# Shaping a minibinder against the Tir chaperone CesT

A tyrosine presents its aromatic ring from a strand of the Tir chaperone protein (CesT) of Pseudovibrio, on a surface that mixes hydrophobic and acidic side chains. This surface is the target of a 90-residue minibinder. Every structure and binding effect described here is computed, not measured.

Target sequence: MGNFKIIHDLMVEVGPLLEALEISEYAEAKTWTVLLEDFLIILESDEDNNILHISTILGSPAPEARRDTYLNALRYSGEQQVENNYRVGLVEKDGDLALIKTEYTNNLDRNKLYTTLKDFLSEAGKLNLMIETTPGPQISLTENAGEIILPA

Starting binder: NNGKMQIKRTVLNVKGKLITLNVPTDKDRLAIAAVIQRLFQIAIRGRKAGLSKDEIAKKIKEALEKHRDEIGENMVKALLIIMLVYLASV

Predicted complex (target, then binder):
């Protein structure tokens, strides 16, 4: 019930620090959009569970790299969710991948939210680059976590 | 005047660009994130493919027309303005 107001106040403080092109708040949807040059971040509040879902679109693999990229996204999600609550999801069949982070709003403050969003953008940038530069069958989304190359 | 038109949109100006939009909607909140994400991907793919801002804007307008029945006329106008501001900024 109070989480929307808390997140609203935090977004007011964090917006200037992020230097976003535009930050929009859709109060009835409990949703914020942070528009940056290369990413659009969506924040969605789940007040009942004290969760803020943070997501952005990473892009799509080339068709020939699709199967391996989607499988590596599943591997990434299992490994990274334990460490950072990151996961990669498929937006729709044969479509874009999204980076998703769950942030708990208990004791969330400006510095934590700012750091979370900055780190999220850094990870999104790395993953977007890996997806865009993946040739067919030998590239893994978990490349940074230990050069894993999956054969076709 | 009537409460049905109230999606409250608050614009945070962080680089000296102030965009104030009053975006009324009563039932379209679930579709908004999906539509603006699709529009943004059109812009990103267009920029990477070397399309001009005008070409990208045309593609965005075409995509918005396909969503008009889903999200309504006022939301189409609001999302168009958001994406045009984006294109002008990059």
């Amino acid at each position: 019930m109070g989480n929307f107001k808390i997140i609203h106040d935090l977004m007011v403080e964090v917006g200037p620090l992020l230097e976003a092109l535009e930050i929009s708040e859709y109060a009835e949807a409990k949703t914020w959009t942070v528009l940056l040059e290369d990413f659009l971040i969506i924040l969605e509040s789940d007040e009942d569970n004290n969760i803020l879902h943070i997501s952005t679109i990473l892009g799509s693999p080339a068709p020939e790299a699709r199967r391996d990229t989607y499988l590596n996204a599943l591997r990434y999600s299992g490994e990274q969710q334990v460490e950072n609550n990151y996961r990669v999801g498929l937006v729709e069949k044969d479509g874009d991948l999204a980076l998703i982070k769950t942030e708990y709003t208990n004791n969330l403050d400006r510095n934590k939210l700012y750091t979370t969003l900055k780190d999220f953008l850094s990870e999104a940038g790395k993953l977007n680059l890996m997806i865009e530069t993946t040739p067919g069958p030998q590239i893994s989304l978990t490349e940074n976590a230990g050069e894993i190359i999956l054969p076709a | 005047n009537n409460g049905k038109m109230q999606i409250k949109r608050t614009v945070l100006n962080v680089k000296g660009k102030l965009i104030t939009l009053n975006v009324p909607t009563d039932k379209d909140r679930l579709a908004i994130a999906a539509v603006i994400q699709r529009l943004f991907q059109i812009a990103i793919r267009g920029r990477k493919a070397g399309l001009s801002k005008d070409e990208i804007a045309k593609k965005i307008k075409e995509a918005l027309e396909k969503h008009r029945d889903e999200i309504g006329e006022n939301m189409v106008k609001a999302l168009l303005i958001i994406m045009l501001v984006y294109l002008a900024s990059v």

Each trial mutates the working design, the best binder so far. Residues belong to the binder unless marked as the target's.

## 1. Tyrosine 86 to methionine

Predicted affinity with tyrosine 86 changed to methionine is severely compromised. In helix 3, Tyr86 lies against target Leu21, Leu35 and Glu37 and hydrogen-bonds to that glutamate's backbone. The variant has no reliable pose, but a flexible chain plausibly cannot replace the broad ring. Tyr86 stays.

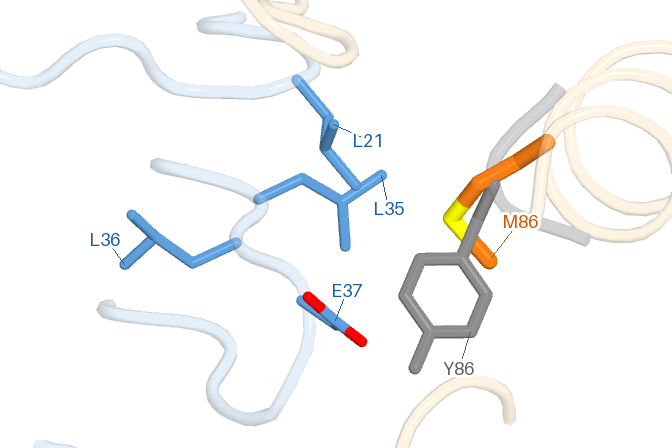
Tyrosine 86 to methionine, overlaid on the earlier pose, with the old side chain gray, the new one orange, and target Leu21, Leu35 and Glu37 blue. Throughout, dashed lines are the polar contacts of just the one model drawn; the discussion ignores those that don't recur across predictions.

## 2. Lysine 15 to valine, valine 90 to arginine

With lysine 15 to valine and valine 90 to arginine installed, the binder is predicted to be far inferior. Both sit in loops, Lys15 originally touching target Glu19 and Val90 target Glu37. The variant cannot be placed confidently, and the pair is dropped without showing which mutation is responsible.

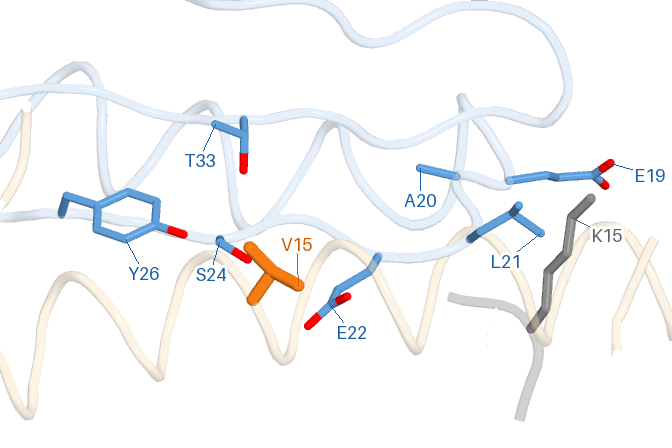
Lysine 15 to valine, overlaid on the earlier pose near target Glu19, Ala20 and Leu21.

## 3. Phenylalanine 40 to asparagine, arginine 47 to lysine

For modelled binding, phenylalanine 40 to asparagine with arginine 47 to lysine is very harmful. In helix 1, Phe40 nestles among target Leu35, Asp38, Phe39 and Leu40, while Arg47 forms salt bridges with target Glu37 and Asp38. No dependable pose emerges. Lost hydrophobic bulk, altered charge geometry or both could explain this, and neither mutation is kept.

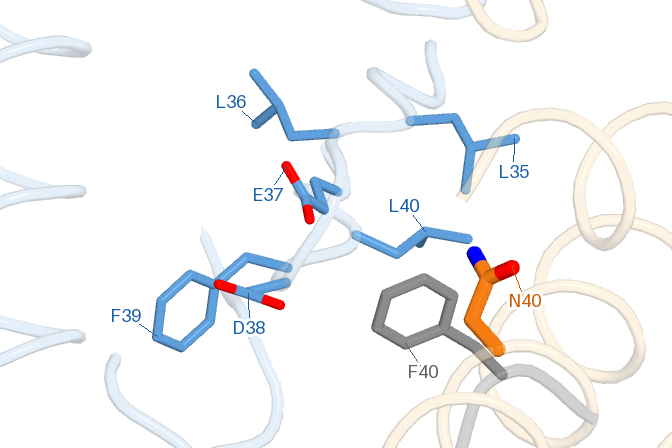
Phenylalanine 40 to asparagine, overlaid on the earlier pose near target Leu35, Asp38, Phe39 and Leu40.

## 4. Valine 14 to phenylalanine

Assuming valine 14 becomes phenylalanine, the complex is expected to be less stable. Val14, in strand 1, has no consistent target contact and the variant's placement is uncertain, so contacts do not explain the loss. Valine remains.

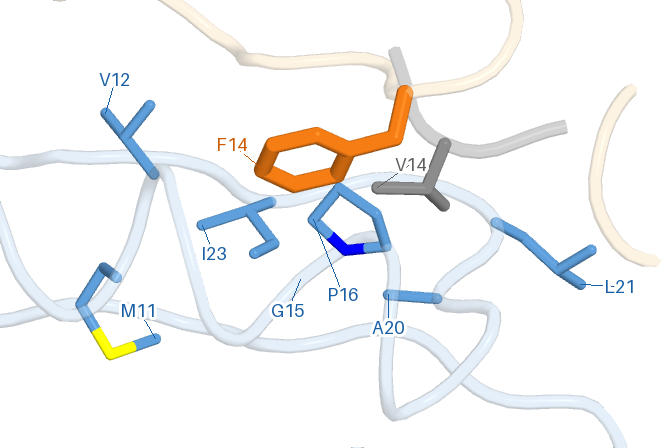
Valine 14 to phenylalanine, with target Met11, Val12, Leu21 and Ile23.

## 5. Alanine 33 to isoleucine

With alanine 33 changed to isoleucine, predicted association is favored over the working design. Ala33, in helix 1, only grazes target Ile42, whereas isoleucine rests against target Thr31 and Ile42, probably filling spare room with its branched hydrocarbon. Elsewhere, Val23 reaches target Tyr26 and Arg29 gains a salt bridge with target Glu44. The mutation joins the working design.

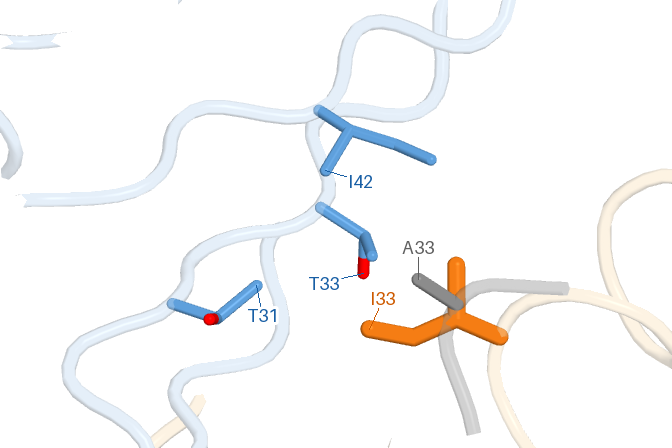
Alanine 33 to isoleucine, with target Thr31, Thr33 and Ile42.

## 6. Valine 90 to asparagine

Should valine 90 become asparagine, computed affinity falls sharply. Val90 ends the chain against target Glu37, and the variant finds no convincing pose. Together with trial 2, this suggests a preference for nonpolar packing here. Val90 is retained.

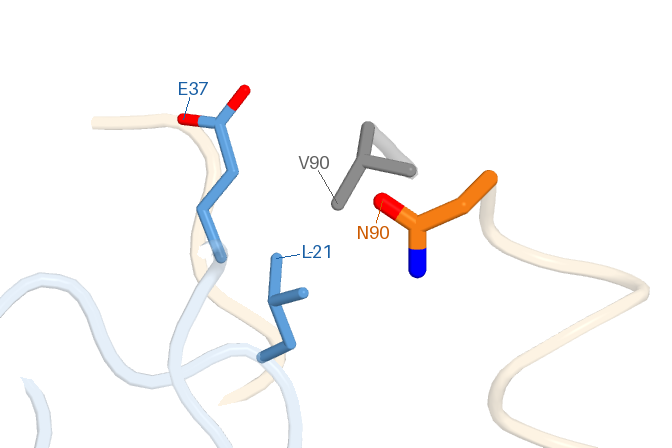
Valine 90 to asparagine, with target Leu21 and Glu37.

## 7. Arginine 47 to histidine

Predicted affinity for arginine 47 to histidine is badly compromised. Besides its salt bridges, Arg47 hydrogen-bonds to the backbone of target Glu37. The variant's pose is unresolved, but histidine, shorter and mostly neutral, probably cannot serve this acidic loop. Arginine stays.

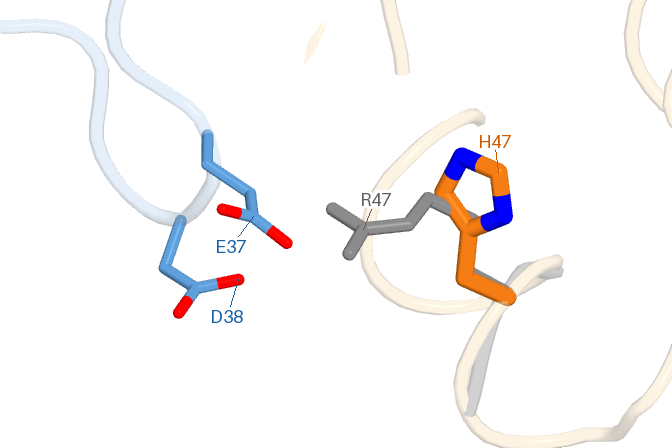
Arginine 47 to histidine, overlaid on the earlier pose near target Glu37 and Asp38.

## 8. Lysine 8 to valine, arginine 29 to proline

With lysine 8 to valine and arginine 29 to proline installed, the binder is predicted to be far superior. Lys8, in strand 1, has no lasting target contact, but valine meets target Tyr26. In helix 1, Pro29 gives up arginine's salt bridge to target Glu44, keeps contact with target Ala29 and also reaches target Tyr26.

The pose shifts. Gln6 now touches target Glu28, Thr10 touches target Glu22, and the backbone of Arg9 pairs with that of target Glu25, while the binder's Leu21 and Val23 leave target Tyr26. Compact nonpolar side chains seem to suit this ring, though neither mutation can be credited alone. Both are carried forward.

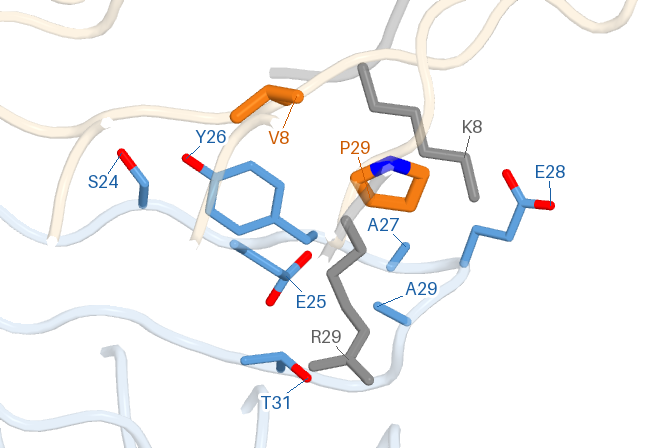
Arginine 29 to proline and lysine 8 to valine, with target Glu25, Tyr26, Glu28 and Ala29.

## 9. Glutamine 6 to histidine, leucine 30 to methionine

For modelled binding, glutamine 6 to histidine with leucine 30 to methionine is inconsequential. Position 6 in strand 1 still leans on target Glu28, and position 30 in helix 1 still only brushes target Ala29. Neither is adopted.

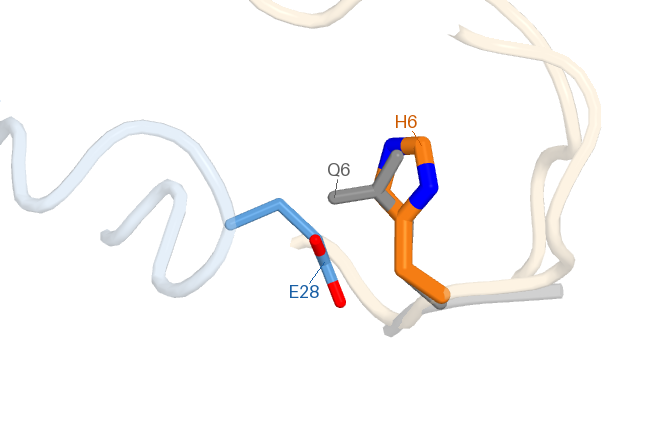
Glutamine 6 to histidine, with target Glu28.

## 10. Glutamine 6 to glycine, asparagine 13 to arginine

Assuming glutamine 6 becomes glycine and asparagine 13 becomes arginine, the modelled complex is about as stable as before. Glycine loses the contact with target Glu28. Further along strand 1, Arg13 preserves packing and backbone pairing with target Leu21, and adds hydrogen bonds to the backbones of target Glu19 and Ala20. Gain and loss may cancel, or both may be minor. The working design stands.

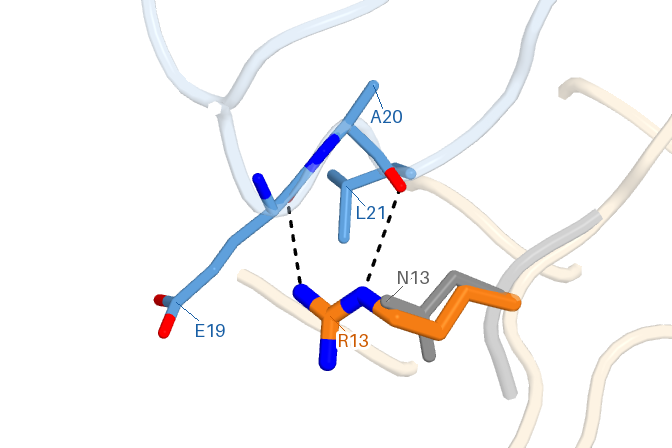
Asparagine 13 to arginine, with target Glu19, Ala20 and Leu21.

## 11. Isoleucine 7 to phenylalanine, tyrosine 86 to phenylalanine

With isoleucine 7 and tyrosine 86 each changed to phenylalanine, predicted association is on par with the working design. Position 7 skims target Glu25 either way. Phe86 keeps tyrosine's packing but loses its hydrogen bond. The Arg47 salt bridge to target Glu37 and Lys48's packing against target Glu132 also disappear. Set beside methionine in trial 1, this suggests that the ring matters more than the hydroxyl. Neither mutation is kept.

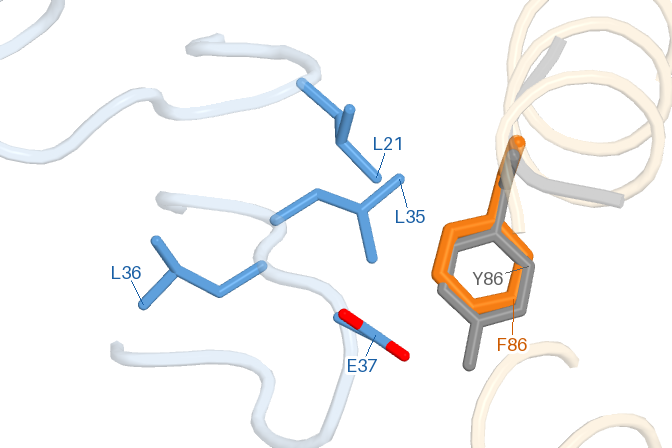
Tyrosine 86 to phenylalanine, with target Leu21, Leu35 and Glu37.

## 12. Isoleucine 32 to tryptophan

Should isoleucine 32 become tryptophan, affinity is expected to fall. This helix 1 position still contacts target Tyr26, but neighboring Ile33 loses its contact with target Thr33. The bulky indole may nudge the helix away. Ile32 remains.

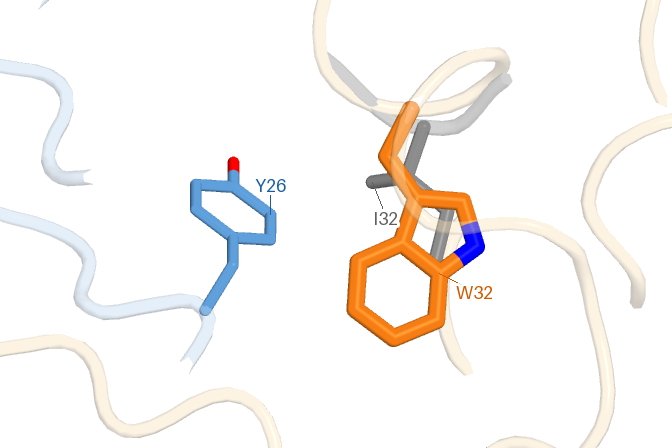
Isoleucine 32 to tryptophan, with target Tyr26.

## 13. Arginine 45 to lysine

Predicted affinity for arginine 45 to lysine is essentially unaltered. Either positive side chain reaches from helix 1 to form a salt bridge with target Asp96. The working design keeps arginine.

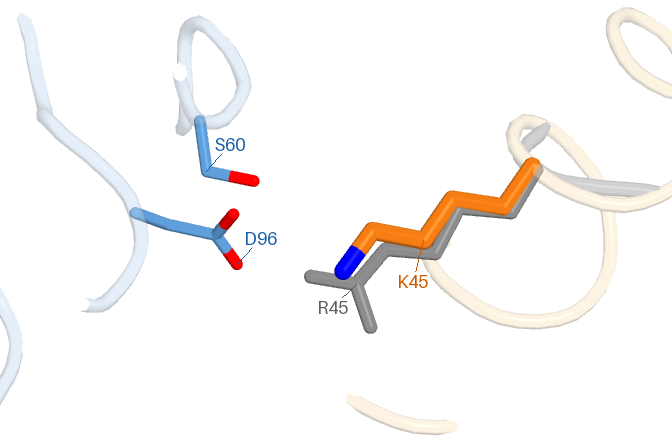
Arginine 45 to lysine, with target Ser60 and Asp96.

## 14. Valine 11 to leucine

With valine 11 changed to leucine, the binder is computed to be equivalent. This strand 1 residue pairs with target Ile23 through backbone atoms, which leucine supplies equally well. Valine stays.

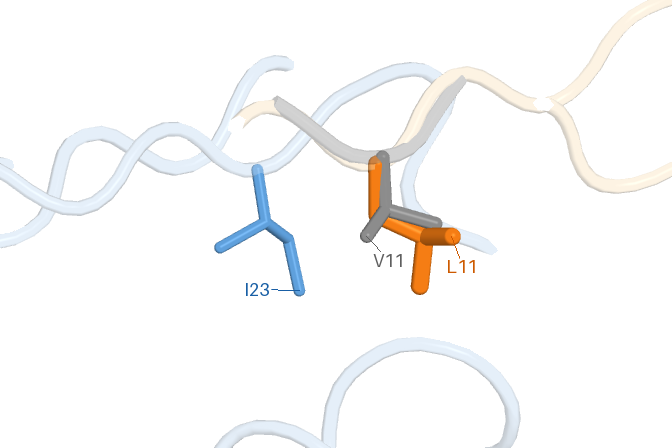
Valine 11 to leucine, with target Ile23.

## 15. Arginine 9 to asparagine

For predicted binding, arginine 9 to asparagine makes little difference. The backbone hydrogen bond from strand 1 to target Glu25 persists, suggesting that the charge is dispensable in this pose. The mutation is set aside.

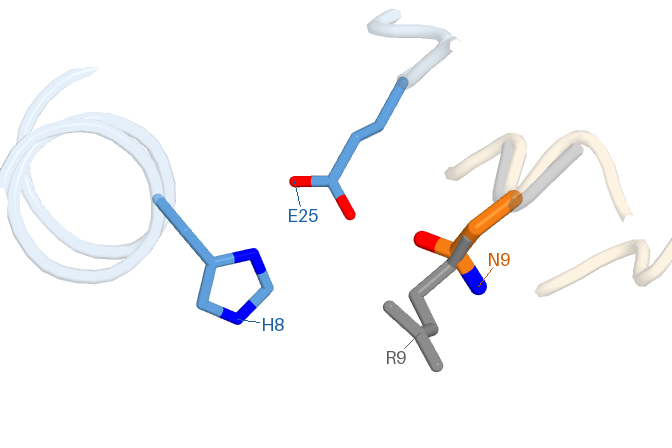
Arginine 9 to asparagine, with target His8 and Glu25.

## 16. Arginine 9 to threonine

Assuming arginine 9 becomes threonine, the complex is expected to be about as stable. Threonine generally suits strands, yet it makes the same backbone bond to target Glu25 with no evident advantage. Arg9 is retained.

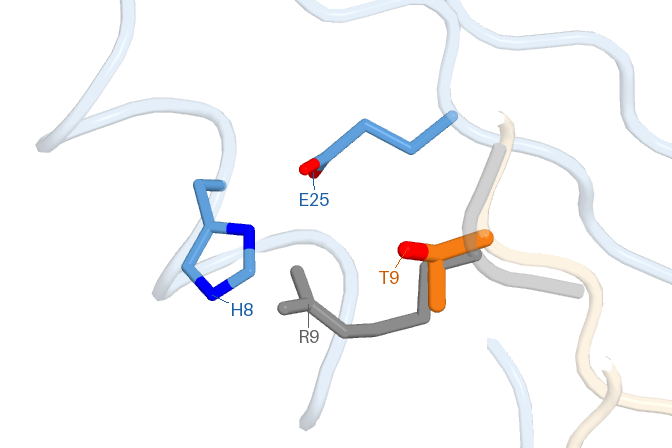
Arginine 9 to threonine, with target His8 and Glu25.

## 17. Glutamine 37 to valine, serine 89 to methionine

For the binder carrying glutamine 37 to valine and serine 89 to methionine, modelled association roughly matches the working design. In helix 1, Gln37 spans target Leu40, Ile42 and Ile57, while the shorter valine reaches only the leucine. Position 89 in helix 3 touches target Leu21 either way. Compensation between the mutations is possible, and neither is adopted.

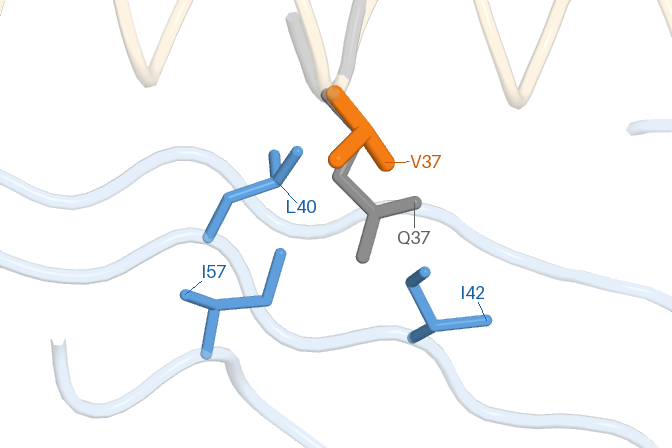
Glutamine 37 to valine, with target Leu40, Ile42 and Ile57.

## 18. Arginine 45 to histidine

Should arginine 45 become histidine, predicted affinity holds steady. The salt bridge to target Asp96 vanishes, so it probably contributes little, in contrast to the interactions of Arg47. The working design is unchanged.

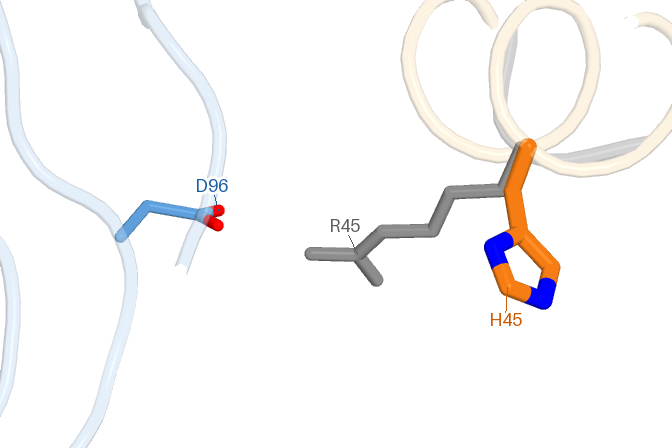
Arginine 45 to histidine, with target Asp96.

## What this target wants from a binder

The best design comes from trial 8 and is predicted to bind far better than the start. It combines lysine 8 to valine, arginine 29 to proline and alanine 33 to isoleucine.

Final binder: NNGKMQIVRTVLNVKGKLITLNVPTDKDPLAIIAVIQRLFQIAIRGRKAGLSKDEIAKKIKEALEKHRDEIGENMVKALLIIMLVYLASV

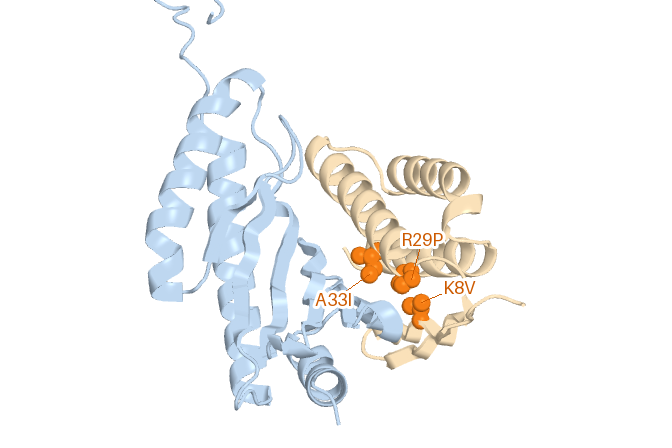
The final complex, with the target pale blue, the binder pale orange and the side chains that differ from the start as orange spheres.

The predictions favor modestly sized nonpolar side chains around target Tyr26, supplied by Val8, Pro29, Ile32 and Ile33. Strand 1 pairs with the target through the backbones of positions 9, 11 and 13, where the substitutions tried are tolerated.

Around target Leu35, Glu37 and Asp38, the predictions favor an aromatic ring at position 86, arginine at 47 and valine at 90. Phe40 also looks worth preserving, although it is never mutated alone, while positive charge at 9 or 45 appears optional. They disfavor large aromatics at 14 and 32, a polar residue at 90, histidine at 47 and losing the ring at 86.